# Editing a nanobody against a secreted protein from Actinomycetes

The nanobody covered a patch of strands and neighbouring loops on its target, a secreted protein from Actinomycetes. The strands presented tyrosine rings among polar side chains, while the loops were rich in serine, glycine and aspartate. All structures and outcomes described here were computed, not measured in an assay.

Target sequence: MSTLRRTLATTTAVLAAGAAVLVNASPALASTPASCSSVRQIGTTRVLTVGGMEAASVKQYYGCSANYAYIYVWEQYRNTHSNWDLYVHVIDHSDSGTDYGVGQATKTTRSELWGAPAPTWMHCTHVTGYLNGTGGSTSTVC

Starting nanobody: DVQLQASGGGSVQAGGSLRLSCVASQNILSNYAMGWYRQVPGSQRERVALIVGPYEIYAGSVEGRFTISRDNAKNSIYLQMNNLKPEDSAVYYCRAPNYGPYWGQGTQVTVSS

This is the structural model for those sequences.
């Protein structure tokens, strides 16, 4: 029936990510944040290791005059855990005590999470992301 | 509106302890990450602790000395500060980072040597 046409549209991105092999990255066809359809990664990818397993990629993106925090939870982690907690944000080096561009999800099964648009593009920034309390930071971009 | 108000500050000698409290609405505690922040006048604010679901995250400068906790029955979060040092002197704030951009009045902690 047409209602089951979910045909796993997710497979397009998943096919690219099959077999837990995506090196240090989200799938090549990563989504975009809701507020900007044209973003590019800036700085390095930070891989999070949880319990000896490479489990997530943390990235910073730029687009639409905003910085974005991003985290992707690798398929190997998702296949061995029933849910997880995510928290991502942008660090603005001129105001480092404010968590800009926050994204969060608790007891989630999401494969990815975007932070809110951070109005920090004019400053040196990096992203910090956490999977279940294990965290890491991307490189700083000025 | 008093959504998030830090309290429990005061003066203490180095090596002492204090416990800060923050009362929040029930909606904030159950659905949001919660954090403790501090600021010395003329400096940037620093996040000292964050709780996300069951996970506690600490700044390196306070790890092993400070403990963030949550009491869902009282809609409160706490910061237990042990082995206080003069550099811990600051105004302390609590906040749900994903809830809004505002900072309350905070509570002063003063650690004398």
């Amino acid at each position: 029936m047409s209602t089951l046409r979910r045909t796993l549209a997710t497979t397009t991105a998943v096919l690219a990510a099959g077999a837990a092999v995506l090196v240090n990255a989200s799938p090549a066809l990563a989504s975009t944040p809701a507020s900007c359809s044209s973003v590019r990664q800036i700085g390095t990818t930070r891989v999070l290791t949880v319990g000896g397993m490479e489990a997530a990629s943390v990235k910073q993106y730029y687009g639409c005059s905003a910085n974005y925090a991003y985290i992707y939870v690798w398929e190997q982690y998702r296949n061995t855990h029933s849910n997880w907690d995510l928290y991502v944000h942008v660090i603005d080096h001129s105001d480092s005590g404010t968590d800009y561009g926050v994204g969060q999800a608790t007891k989630t099964t999401r494969s990815e999470l975007w932070g809110a648009p951070a109005p920090t593009w004019m400053h040196c920034t990096h992203v910090t992301g956490y999977l279940n309390g294990t965290g890491g930071s991307t490189s700083t971009v000025c | 509106d008093v959504q998030l108000q830090a309290s429990g500050g005061g003066s203490v000698q180095a090596g002492g302890s204090l416990r800060l409290s923050c009362v929040a609405s029930q909606n904030i505690l159950s659905n949001y990450a919660m954090g403790w922040y501090r600021q010395v006048p003329g400096s940037q604010r620093e996040r000292v602790a964050l709780i996300v679901g069951p996970y506690e995250i600490y700044a390196g400068s306070v790890e092993g000395r400070f403990t963030i906790s949550r009491d869902n029955a009282k809609n409160s979060i706490y910061l237990q500060m042990n082995n206080l040092k003069p550099e811990d002197s600051a105004v302390y704030y609590c906040r749900a980072p994903n809830y809004g951009p505002y900072w309350g009045q905070g509570t002063q902690v003063t650690v004398s040597s």

Residues are numbered sequentially along each chain, not by an antibody scheme. In the starting complex, binder residues A33, L50, V52 and P97 gathered around target Y87, while CDR1 and CDR3 approached target Q104. The framework also took part, with binder Y37, Q44, R45 and R47 engaging the target loop from H93 to D99. Each round was built on and compared with the baseline, the best design up to that point.

## 1. Y55V

According to the prediction, the Y55V variant bound the target far worse than the baseline. Binder Y55, in CDR2, had rested against target D85, N132 and G133. With valine there, the nanobody could not be placed reliably on the target. The much shorter side chain may have been unable to reach this patch, and the edit was discarded.

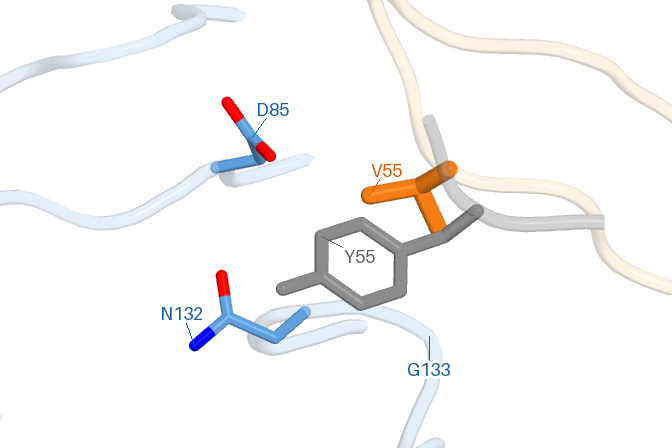
The Y55V edit is shown with the old side chain in gray, the new one in orange, and target D85, N132 and G133 in blue. Each close-up shows one of several predicted models, with close polar atoms joined by dashes; a bond that most other predictions lack is treated as absent in the text.

## 2. Y55Q and P97L

When the binder took on Y55Q and P97L, its predicted engagement with the target was severely impaired. Besides replacing the CDR2 tyrosine with a flexible amide, this round removed a CDR3 proline that had lain against target Y87 and D99. No dependable binding geometry emerged, and the loss could not be apportioned between the edits. Neither was kept.

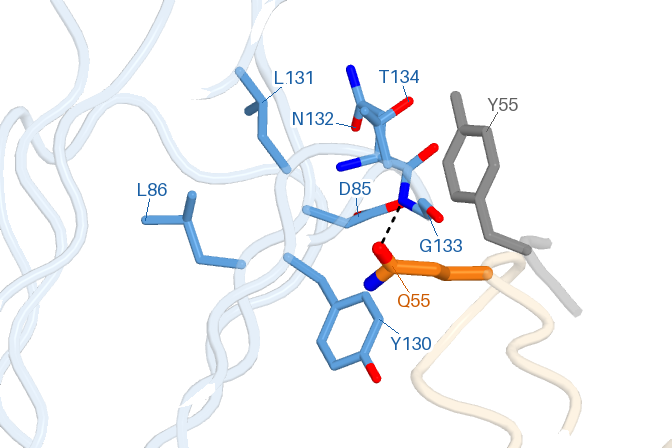
Y55Q is shown among target residues including D85, Y130, N132 and G133.

## 3. L50F

With L50F, the modelled hold of the binder on the target loosened sharply. Binder L50, in CDR2, had made nonpolar contact with target Y87. Phenylalanine is also hydrophobic, but its larger, rigid ring may not have fitted beside that tyrosine. The variant's position was too uncertain to confirm crowding, and leucine stayed.

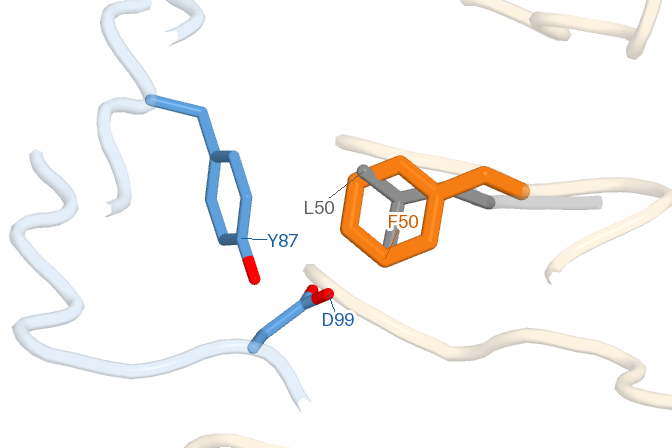
L50F is shown beside target Y87 and D99.

## 4. Y55T and P97W

The variant carrying Y55T and P97W was predicted to bind far worse than the baseline. Threonine shortened the side chain facing target D85, N132 and G133, while tryptophan added considerable bulk where proline had met target Y87 and D99. Either change could have disturbed the fit, but no reliable complex was available to inspect. Both were dropped.

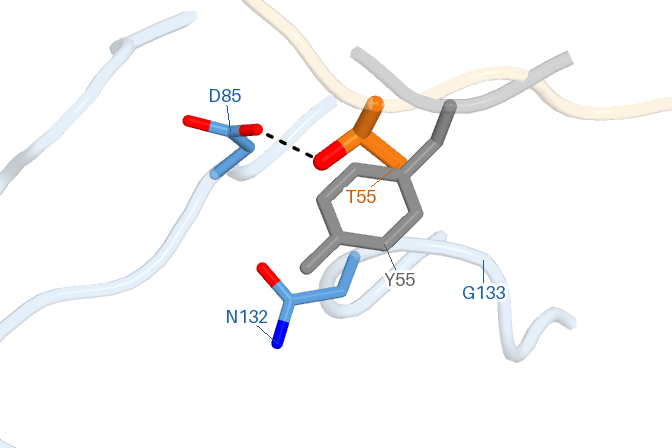
Y55T is shown with target D85, N132 and G133.

## 5. I57G

Introducing I57G was expected to impair engagement greatly. Binder I57, in CDR2, had laid its branched hydrocarbon against target Y130 and G133, and the variant had no well-defined placement. Glycine removes the side chain and frees the backbone, so lost packing and a looser CDR2 were both plausible causes. The starting design remained the baseline.

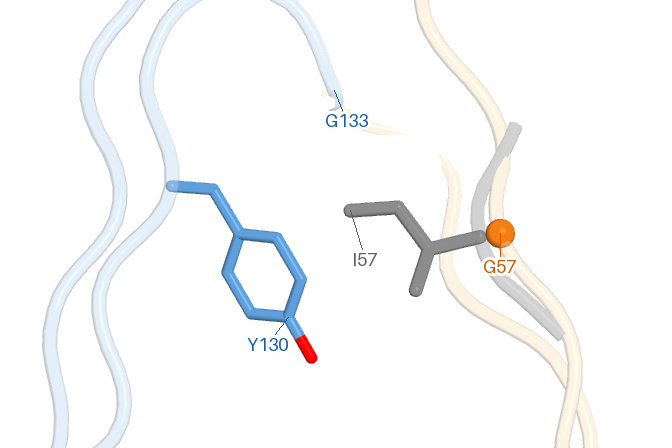
I57G is shown near target Y130 and G133, with the variant superimposed on the earlier design's pose.

## 6. V52I and P97G

With V52I and P97G, the computed hold on the target became much looser. Both original binder residues had bordered target Y87. Isoleucine added a carbon on the CDR2 side, while glycine removed the proline ring and its backbone restraint in CDR3. The resulting complex was too uncertain to reveal which mattered, and the pair was rejected.

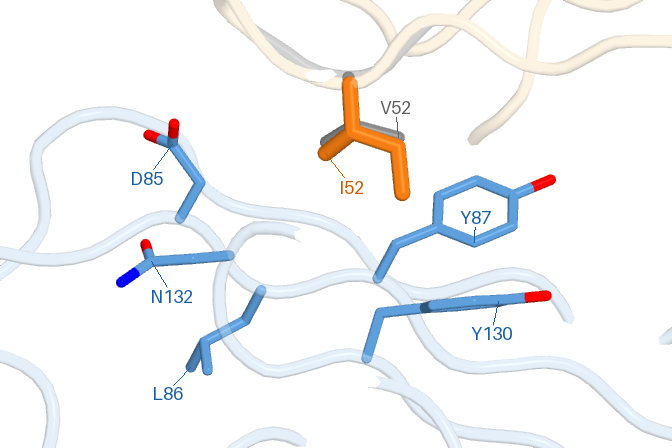
V52I is shown with target residues including D85, Y87 and Y130.

## 7. Y32N

According to the prediction, the Y32N variant bound better than the baseline. Binder Y32, in CDR1, had only grazed target Q104, whereas asparagine formed a hydrogen bond to it. Amide side chains can both donate and accept hydrogen bonds, which probably made the compact asparagine a better partner for this glutamine. The gain came although binder R45 lost its packing against target G97. Y32N entered the baseline.

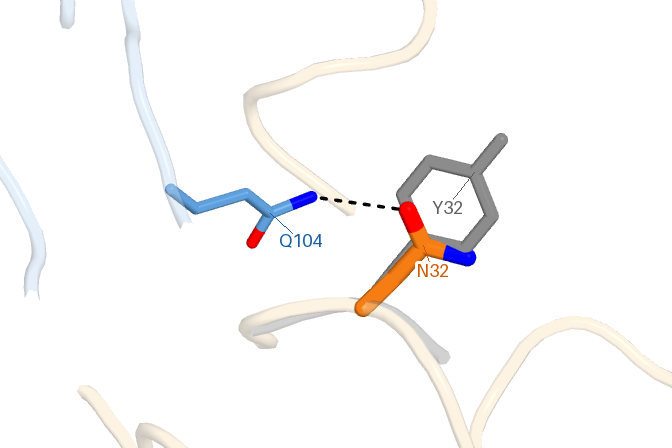
Y32N is shown next to target Q104.

## 8. P97L

When the binder took on P97L alone, its modelled engagement was heavily impaired. Proline had fitted against target Y87 and D99, and the leucine variant could not be positioned with confidence. This isolated an edit from round 2 and showed that it was damaging by itself. Hydrophobicity was apparently not enough, suggesting that proline's compact shape or its restraint of CDR3 mattered. Proline was retained.

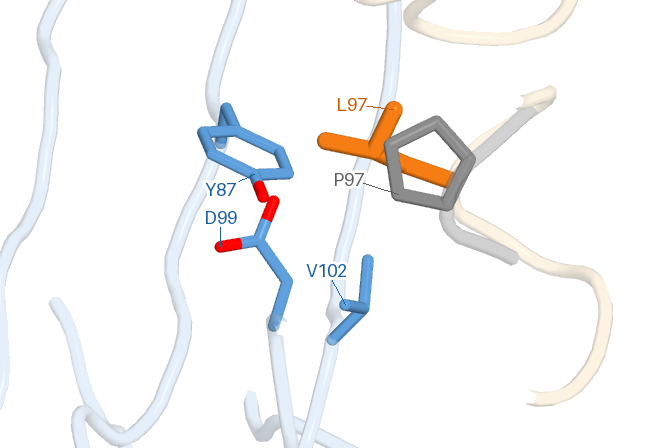
P97L is shown with target Y87, D99 and V102.

## 9. V52I and P97N

With V52I and P97N, the predicted hold loosened greatly. Binder I52 kept the contact with target Y87 and also reached target Y130. Binder N97 lay against target Y87 and hydrogen-bonded to it, but lacked proline's contact with target D99. The new contacts thus did not make a better design. Losing proline may have outweighed them, although V52I was never tested alone. Neither edit was carried forward.

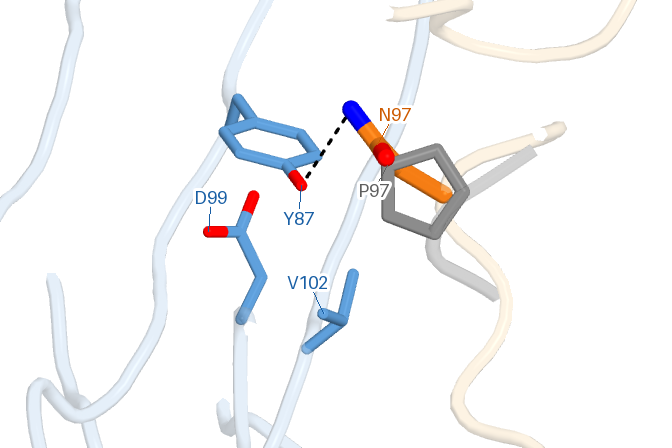
P97N is shown near target Y87, D99 and V102.

## 10. I57P

The I57P variant was computed to bind far worse than the baseline. Binder I57 had been resting on target Y130, and its replacement left no trustworthy bound arrangement. Proline restricts the backbone and removes an amide hydrogen, so it may have distorted CDR2. Together with round 5, this suggested a need for both a substantial side chain and ordinary backbone geometry. Isoleucine stayed.

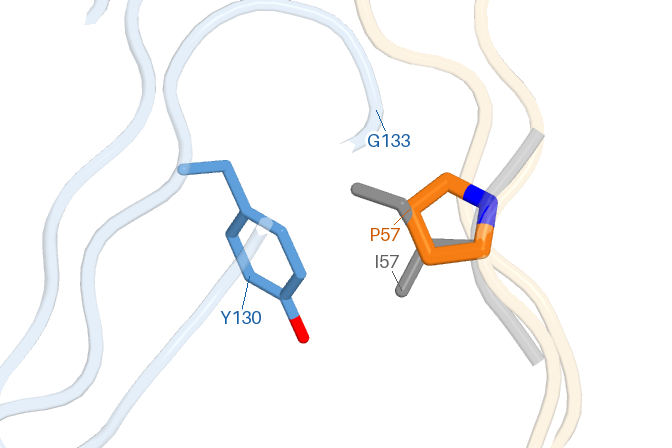
I57P is shown beside target Y130 and G133.

## 11. N98S

Once the binder took on N98S, its predicted engagement was enhanced. Binder N98, in CDR3, had leaned on target V102, whereas serine hydrogen-bonded to target Q104. Elsewhere, binder W103 came into contact with target T98. A small hydroxyl directed at glutamine plausibly suited this surface better than an amide set against nonpolar valine. N98S joined Y32N in the baseline.

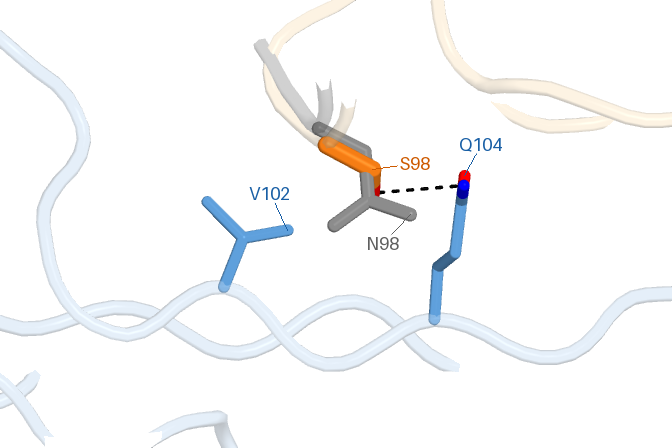
N98S is shown with target V102 and Q104.

## 12. L29V and E56P

With L29V and E56P, the modelled hold on the target tightened. Neither binder position, in CDR1 and CDR2 respectively, touched the target consistently before or after, and the contact between binder W103 and target T98 disappeared. The contacts therefore did not explain the gain. An effect on loop shape or stiffness was possible, but neither edit could be credited separately. Both were carried forward.

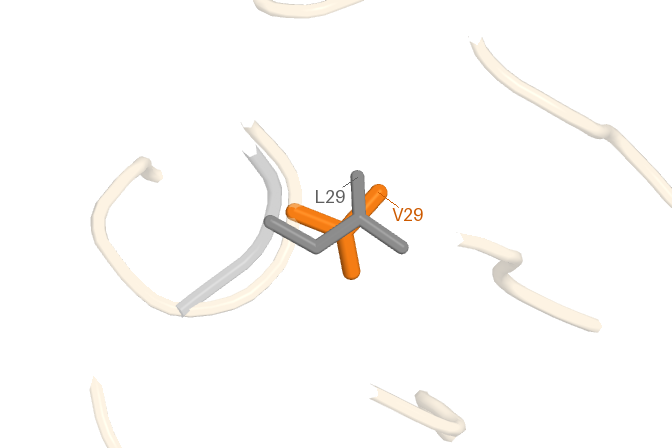
L29V is shown with no target residue near enough to be drawn.

## 13. N31G

According to the prediction, the N31G variant bound about as well as the baseline. By this stage binder N31, in CDR1, only brushed target Q104, and glycine made no persistent contact. The asparagine side chain appeared to contribute little. The edit was not adopted.

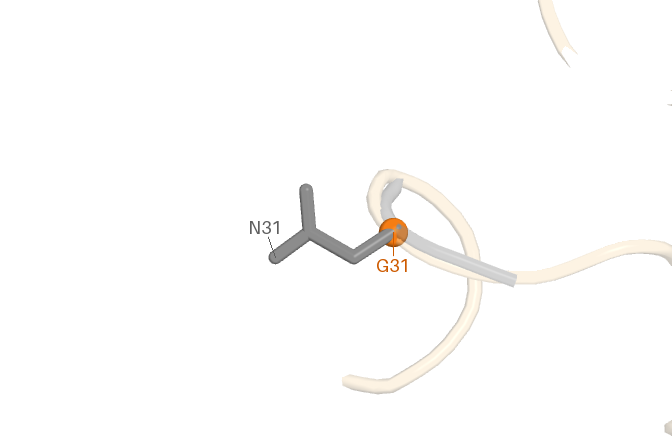
N31G is shown without target residues, none being close enough to draw.

## 14. P54G

Introducing P54G was expected to leave engagement roughly preserved. Both proline and glycine at this CDR2 position made only marginal contact with target D85. Unlike binder P97, this peripheral proline seemed dispensable. The baseline stayed as it was.

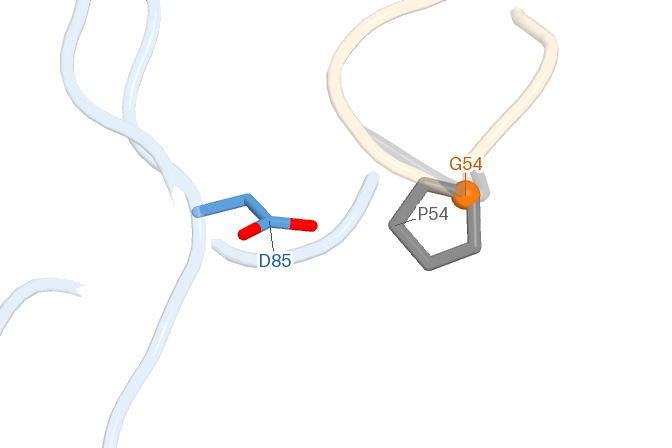
P54G is shown beside target D85.

## 15. P54L and Y55I

With P54L and Y55I, the computed hold was essentially unchanged. Binder L54 skimmed target D85, as proline had. Binder I55 kept the contact with target N132 but not those with D85 and G133, while binder W103 again met target T98.

An aromatic ring at position 55 was therefore not essential in this setting. Isoleucine may have reached further than the valine of round 1, but P54L or the edits accepted since then could also have compensated. The pair was not kept.

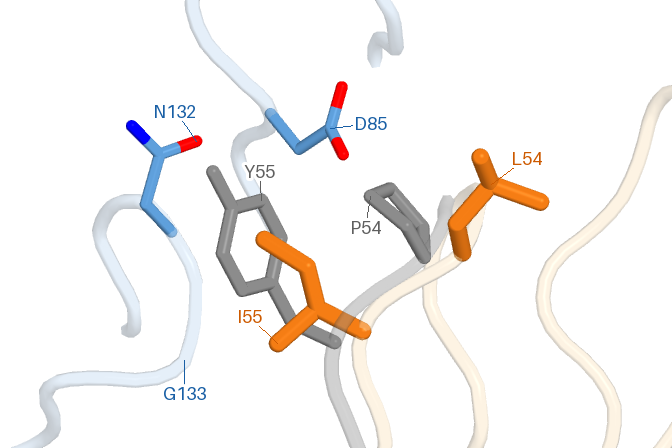
Y55I and P54L are shown with target D85, N132 and G133.

## The final design and what the target favors

The best design came from round 12. It carried L29V, Y32N, E56P and N98S, had a confidently modelled interface, and was predicted to bind far better than the starting nanobody.

Final nanobody: DVQLQASGGGSVQAGGSLRLSCVASQNIVSNNAMGWYRQVPGSQRERVALIVGPYPIYAGSVEGRFTISRDNAKNSIYLQMNNLKPEDSAVYYCRAPSYGPYWGQGTQVTVSS

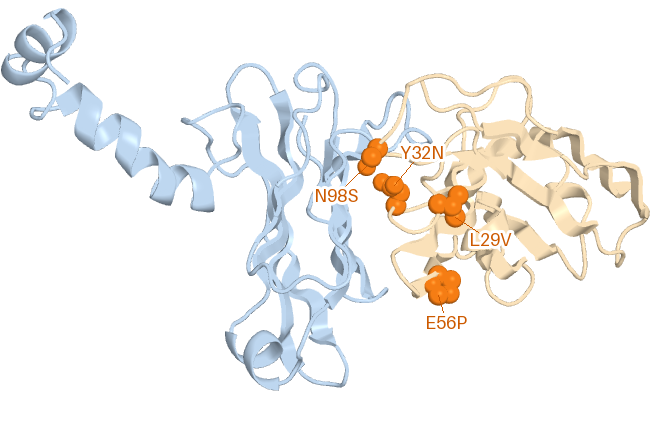
The whole final complex is shown with the target in pale blue, the binder in pale orange, and side chains that differ from the start as orange spheres.

The predictions favored closely fitted nonpolar residues around target Y87, supplied by binder A33, L50, V52 and P97, with binder I57 against target Y130 and G133. At binder position 55, tyrosine covered target D85, N132 and G133, and isoleucine was tolerated alongside P54L. Near target Q104, the predictions favored small hydrogen-bonding side chains, namely binder N32 and S98.

The framework supplied a polar network. Binder Q44 and R45 hydrogen-bonded to the target loop from H93 to G97, and binder Y37 to target D99. Binder R47 formed a salt bridge with target D99 and hydrogen bonds to target H89 and Y130. These positions were never edited, so their importance was inferred from contacts alone.

The changes to avoid were phenylalanine at binder position 50, valine at 55, and glycine or proline at 57. Every variant lacking P97 also fared far worse, although only leucine was tested alone. Overall, the predictions favored preserving the packing against the target's tyrosines while offering short polar partners to target Q104.